The starting design was a 90-residue helical minibinder, set against a bacterial HPr domain-containing protein.

The target's sequence: MSQRTIIFSSPEDVLNFVRTVEKYPYDMDLESGRAVVDAKSLLGLMNLGLNKEIELKVYDENCQDLFDEISEYFAA

The starting binder's sequence: SEEEEEEELSERFDFAIKKAKEFISLIKAGKAENLIRLYDFLKALYASLVKKFDANVKIEENKKKIKEQKELFKKLLKLIEEEIAKALNQ

Structure prediction before any mutation:
Amino acid sequence: MSQRTIIFSSPEDVLNFVRTVEKYPYDMDLESGRAVVDAKSLLGLMNLGLNKEIELKVYDENCQDLFDEISEYFAA
Amino acid sequence: SEEEEEEELSERFDFAIKKAKEFISLIKAGKAENLIRLYDFLKALYASLVKKFDANVKIEENKKKIKEQKELFKKLLKLIEEEIAKALNQ
């Protein structure tokens, strides 16, 4: 399992994130507080909110290709 | 390039339209939750995409195509509002 902290700054960030991660074969969750949603579910992500830290959990240790493409969303 | 950026915007509109249609279907089936939050999110997304359309699209063929996508998304937002009103009044 690989983990990164991400932030969405706009509704379009959320849309583009989902479009990107849908292309990859990994199972992934986003977590914010007690909420856990499938990272590939746009309707689910819409409930997490903007401008706050969200934890991305990717259930694969070898996902650098994904992380390279989504690094613009990383908090740090 | 302008062509690649405009094509990307068109693809974003298509994806948003697809998700709006899915939301309408879920509302009609009584399976949708967080109706107001999701509607507000889609309105904000629409506004963001329209702003980019107005600012960045220069190729005439793309202007026509994306304008049609914009009008469809606007119509879907109106349908969502109507379906939410029905669901809340039940």

The binder lay with its first two helices across a largely helical face of the target. Its Phe15, Phe23, Leu38, Phe41 and Leu45 covered a nonpolar patch that included the target's Pro11, Leu15, Leu42, Leu43 and Met46. Around that patch, the binder's Glu8 and Glu11 paired with target Arg19, while its Arg12, Ser48 and Lys52 met target Glu12. All structures and binding effects here were predicted by computation, and none was measured in a laboratory. Each new design was compared with the reference, meaning the best design up to that point.

Applied to the starting design, R12L was predicted to favor binding. In helix 1, the binder's Arg12 had made a salt bridge with target Glu12 and a hydrogen bond to Asn16, but it also held a positive charge near target Arg19. Leucine gave up those polar bonds and rested against target Leu15 and Asn16. Relief from the repulsion may have outweighed the lost bonds. This design became the reference.

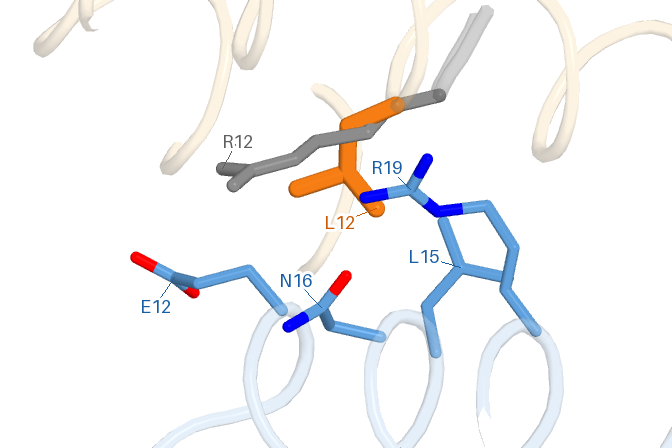
R12L beside target Glu12, Leu15, Asn16 and Arg19, with the old side chain gray, the new one orange and the target's residues blue. Throughout, dashed lines are the polar contacts of just the one model drawn; the description keeps to bonds found in a majority of the models.

With L38N, predicted binding went down. The binder's Leu38, in helix 2, had lain against target Leu43 and Met46, and asparagine kept only Met46. A polar amide with no hydrogen bond to the target was probably a poor exchange for that nonpolar contact.

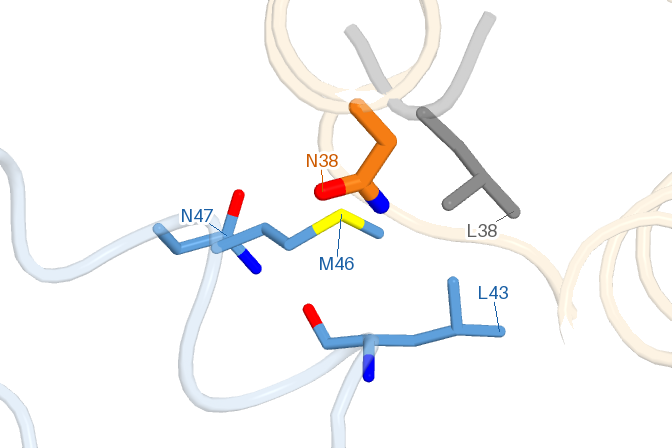
L38N with target Leu43, Met46 and Asn47.

Against the reference, L12Q/R37N/D54E was predicted to make a poorer binder. The binder's Gln12 hydrogen-bonded to target Asn16 but let go of Leu15. Its Asn37 only grazed target Asn47, where the longer arginine had rested, and position 54 had no lasting contact either way. Either loss could have contributed.

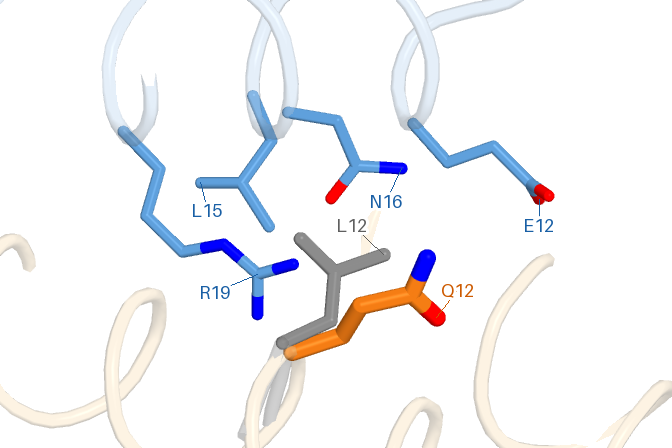
L12Q with target Glu12, Leu15, Asn16 and Arg19.

For E33P/A44L/K52R, computed affinity was similar to that of the reference. The binder's Pro33 picked up target Leu43, while Leu44, like the alanine before it, hardly reached target Pro11. Arginine at binder position 52 preserved the salt bridge to target Glu12 but lost lysine's close packing there. Small gains and losses may have cancelled.

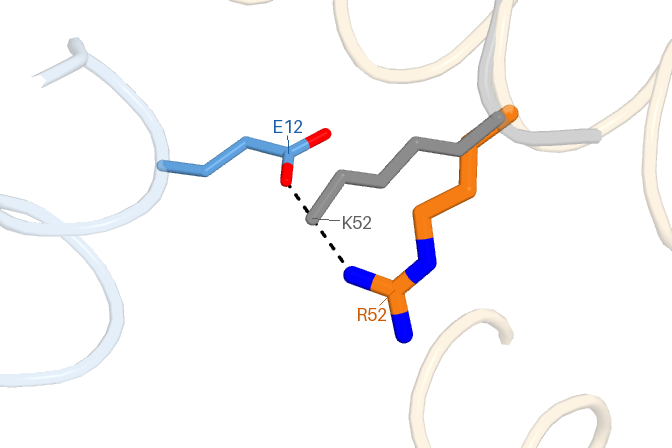
K52R with target Glu12.

Applied to the reference, E8D/L38N/Q69M strongly favored binding in the prediction. The shorter Asp8 lost the binder's salt bridge from that position to target Arg19, and Met69, in helix 3, made no sustained contact. This time the binder's Asn38 hydrogen-bonded to target Asn47 as well as touching Met46. Nearby, binder Phe23 gained target Met46, and binder Asn34 and Leu35 settled against target Leu43.

L38N alone had been unfavorable, so the gain depended on its companions, though the contacts did not show how. All three mutations were carried into the new reference.

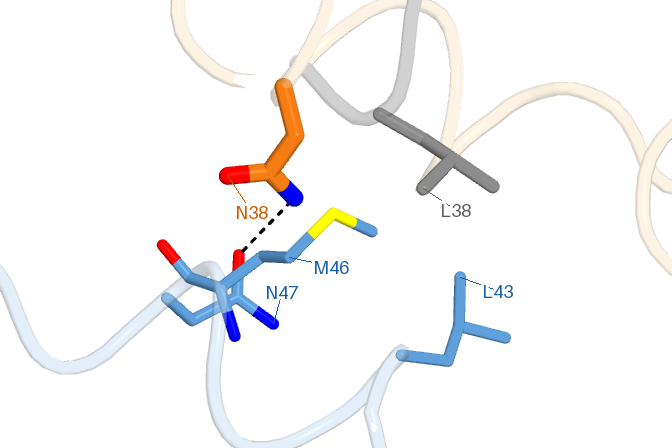
L38N with target Leu43, Met46 and Asn47.

With K18E/N34Q/K74E, predicted binding showed no real movement. The binder's Gln34, in helix 2, kept target Leu43 and added a hydrogen bond to Asn47. Binder position 18 lost only a glancing contact with target Glu22, and position 74 stayed out of the interface.

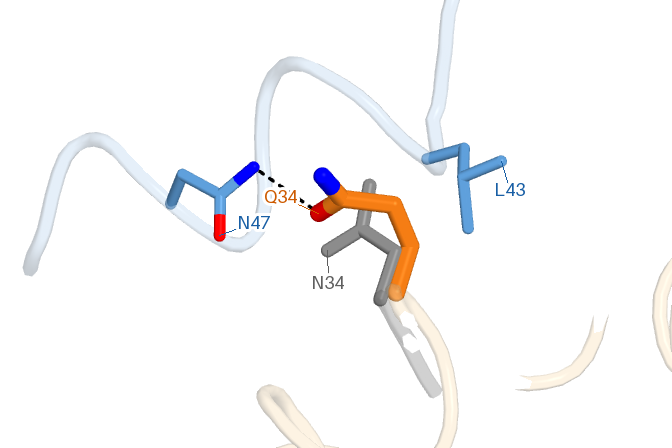
N34Q with target Leu43 and Asn47.

Against the reference, I59T was predicted to leave the binder essentially unchanged. This binder position lay in a loop, where neither isoleucine nor the smaller, more polar threonine engaged the target.

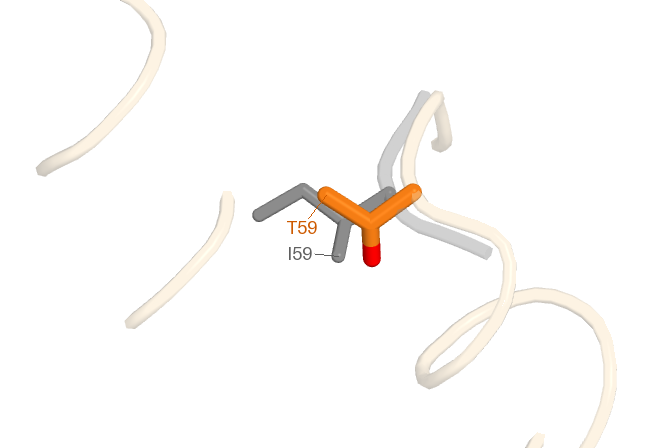
I59T, with no target residue near enough to be drawn.

For I66Y/E68R/I80V, modelled affinity was far lower. All three sat in the binder's third helix, without lasting target contact before or after. Yet the interface shifted: binder Phe23 lost target Leu42 and Met46, and the salt bridge to target Arg19 passed from binder Glu11 to Asp8. Altered packing within the binder may have disturbed the binding helices, but the contacts gave no direct explanation.

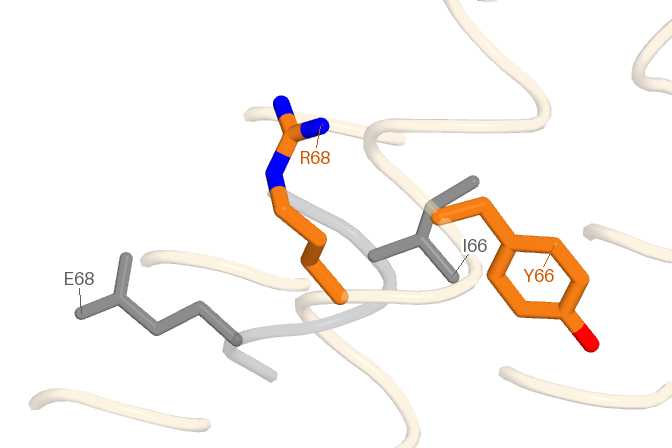
I66Y and E68R, with no target residue near enough to be drawn.

Applied to the reference, E7K/A16V/K74E was predicted to disfavor binding heavily. The complex could not be modelled with confidence, so no new contacts could be read. Of the original binder residues, only Ala16 had even brushed the target, at Leu15. A branched valine might have crowded that spot or strained helix 1, but this remained a guess, and the charge reversal at position 7 could also have mattered.

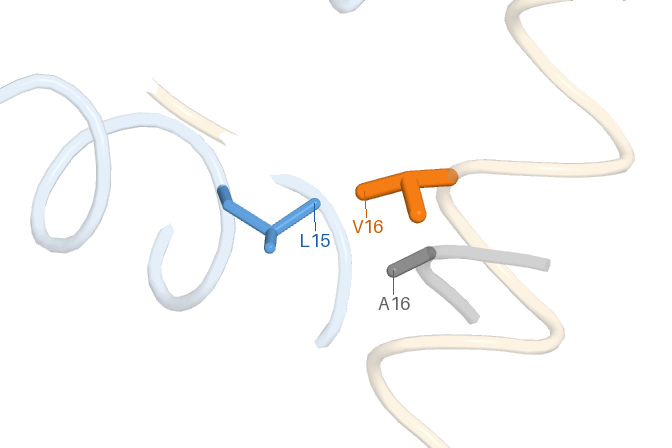
A16V with target Leu15.

With L12Q/L35P/N38E, predicted binding dropped steeply. The binder's Gln12 hydrogen-bonded to target Asn16 and here retained Leu15. Its Pro35 lost target Leu43, and its Glu38 kept the bond to target Asn47 but left Met46. Binder Phe23 and Asn34 also lost nonpolar contacts. Proline can distort a helix, and a charge is costly beside nonpolar surface, so either may have loosened this end of the interface.

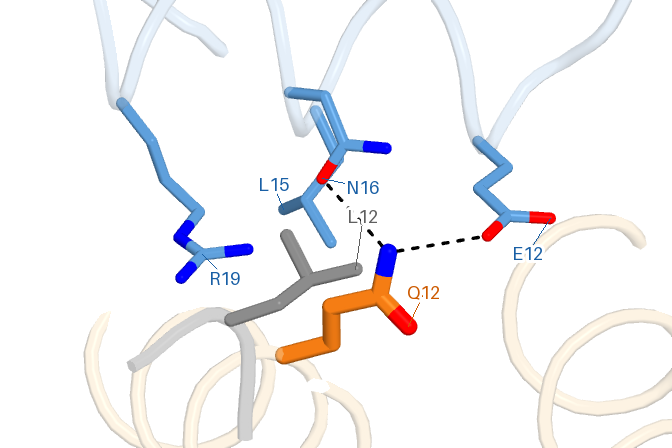
L12Q with target Glu12, Leu15, Asn16 and Arg19.

Against the reference, L26F/F41M/L42Q was predicted to make a much poorer binder. The binder's Phe26 improved contact with target Leu43, and its Met41 kept target Pro11 and Met46 while trading Val14 for Leu50. But binder Gln42 scarcely met target Met46, which leucine had covered, and binder Phe23 slipped off target Leu42 and Met46. Losing an aromatic ring and adding an amide probably weakened the nonpolar center.

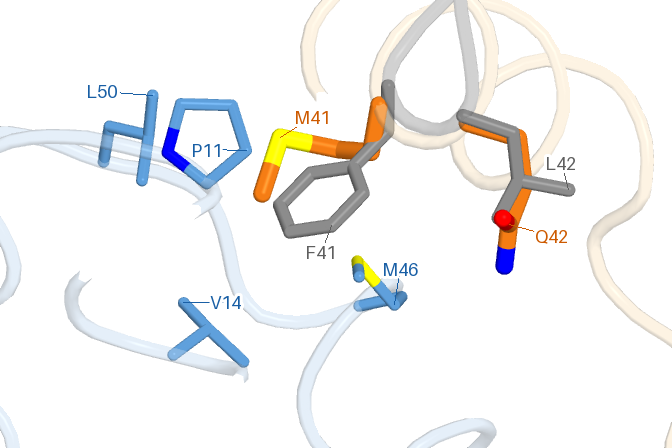
F41M and L42Q with target Pro11, Val14, Met46 and Leu50.

For L49K, computed affinity was far lower than the reference's. The binder's Leu49, in helix 2, had rested on target Leu15. Lysine turned instead to target Glu12 and formed a salt bridge, while binder Lys52 lost its packing against that same glutamate. This single mutation suggested that covering Leu15 was worth more than another charged partner for a residue that already had one.

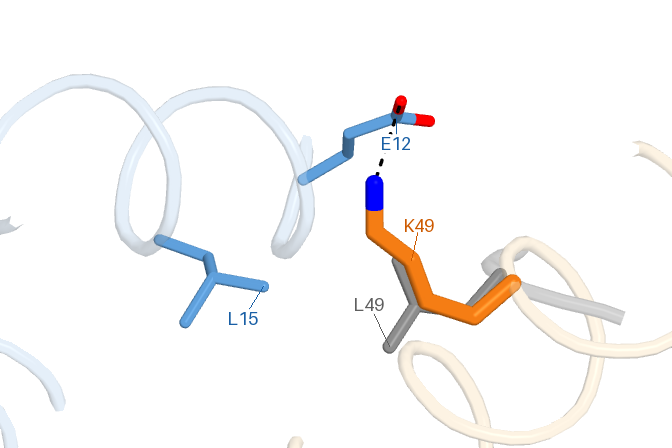
L49K with target Glu12 and Leu15.

Applied to the reference, F15W/N34L/S48N strongly disfavored predicted binding. The binder's Trp15 kept all of phenylalanine's partners, reached target Leu42 and hydrogen-bonded to target Glu22. However, binder Leu34 only skimmed target Leu43, and Asn48 lost serine's hydrogen bond to target Glu12. The binder's Glu11 also parted from target Arg19, and its Lys19 from target Leu42. The larger ring may have displaced its neighbors, although its effect could not be separated from the others.

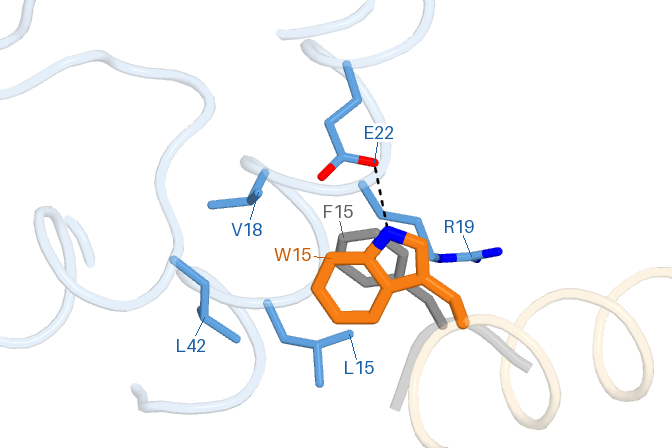
F15W with target Leu15, Val18, Arg19, Glu22 and Leu42.

With N34Q alone, predicted binding stayed level. The binder's glutamine again held target Leu43 and reached Asn47 with a hydrogen bond. Such a bond at the rim may simply have replaced one to water, bringing little net gain.

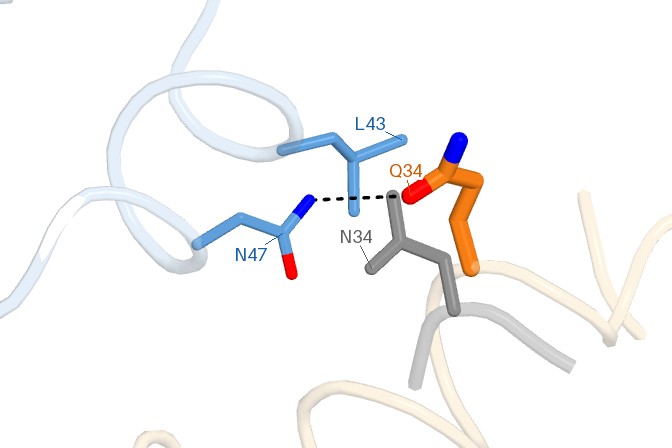
N34Q with target Leu43 and Asn47.

Against the reference, L12S/N34A/K74E was predicted to leave an equally good binder. The binder's Ser12 exchanged leucine's packing for a hydrogen bond to target Asn16, Ala34 largely withdrew from target Leu43, and Glu74 made no lasting contact. Binder Lys18 gained a salt bridge to target Glu22, perhaps offsetting the losses of binder Phe23 on target Met46 and binder Asn38 on target Asn47. That serine was tolerated suggested the earlier gain at position 12 owed more to removing arginine than to leucine itself.

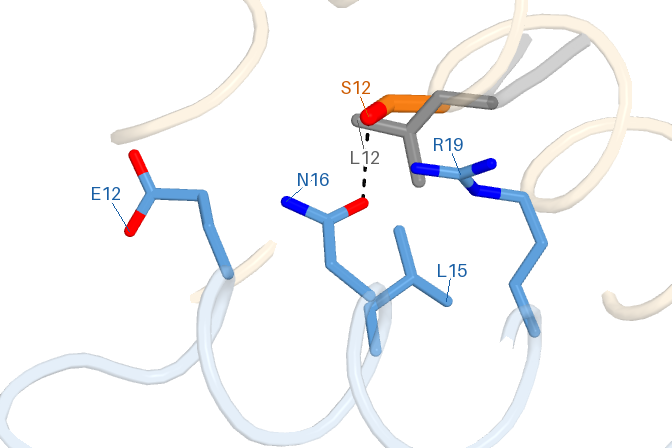
L12S with target Glu12, Leu15, Asn16 and Arg19.

For E68R alone, modelled affinity was similar to the reference's. Neither side chain engaged the target from the binder's third helix. This pointed to I66Y, I80V or the combination as the source of the earlier steep loss.

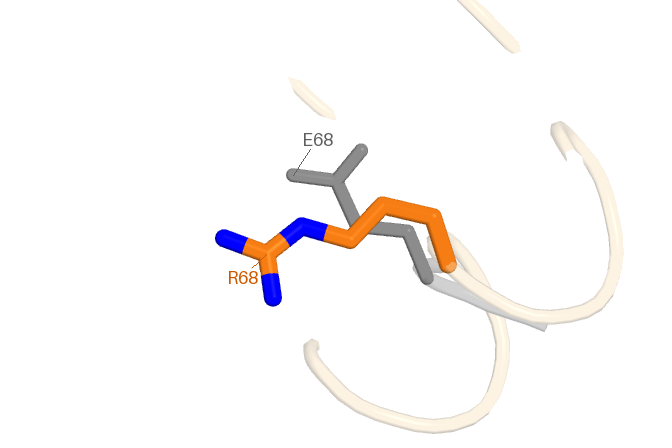
E68R, with no target residue near enough to be drawn.

Applied to the reference, F15W/K19H/L45Y was predicted to disfavor binding sharply. The binder's Trp15 again added target Leu42 and a hydrogen bond to Glu22, but its His19 lost lysine's salt bridge to that glutamate. Binder Tyr45 moved from target Pro11 toward Glu12 while keeping Leu15, and the binder's Leu12 and Leu49 both came off target Leu15. The bulkier rings may have crowded a surface that had already been well fitted.

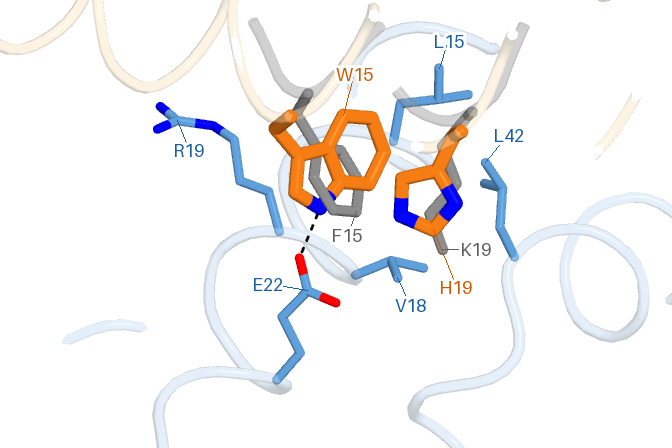
F15W and K19H with target Leu15, Val18, Arg19, Glu22 and Leu42.

With F23I/L45I/S48A, predicted binding fell a long way. The binder's Ile23 kept target Leu43 but no longer reached Leu42 or Met46. Its Ile45 held target Pro11 but lost Leu15, and Ala48 had no hydroxyl to offer target Glu12. Each mutation removed a contact, and new ones elsewhere, including binder Phe41 on target Leu50, apparently did not compensate.

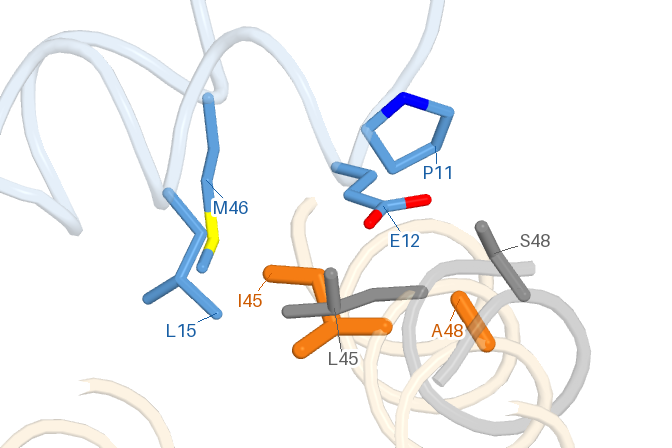
L45I and S48A with target Pro11, Glu12, Leu15 and Met46.

The best design overall was therefore the one carrying E8D/R12L/L38N/Q69M. It was predicted to bind far better than the starting design, and its interface was modelled with confidence.

Its sequence: SEEEEEEDLSELFDFAIKKAKEFISLIKAGKAENLIRNYDFLKALYASLVKKFDANVKIEENKKKIKEMKELFKKLLKLIEEEIAKALNQ

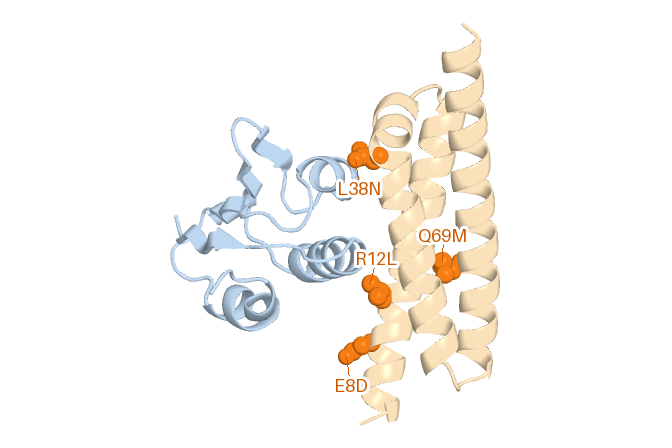
The final complex, with the target pale blue, the binder pale orange and the side chains that differ from the start as orange spheres.

So what did this target want? The predictions favored a continuous nonpolar surface across helices 1 and 2. The binder's Phe15 lay over target Leu15 and Val18, Phe23 over Leu42, Leu43 and Met46, and Phe41 over Pro11, Val14 and Met46. Leucines at binder positions 35, 42, 45 and 49 filled in around them. Only Leu49 among these was tested alone, so the case for the others rested on contacts and combined mutations.

Around that center, the favored design paired binder Glu11 with target Arg19, Lys19 with target Glu22, and Ser48 and Lys52 with target Glu12. Binder position 12 did best uncharged, as leucine or, in one combination, serine. Asparagine at binder position 38 was favored only alongside E8D/Q69M, where it bonded to target Asn47, and position 34 was fairly forgiving.

The predictions argued against a positive charge at position 12 near target Arg19, and against trading nonpolar cover for an extra salt bridge. More tentatively, they disfavored bulkier rings at binder positions 15 and 45, proline at 35, and reshaping the isoleucines of helix 3, even though these lay outside the interface.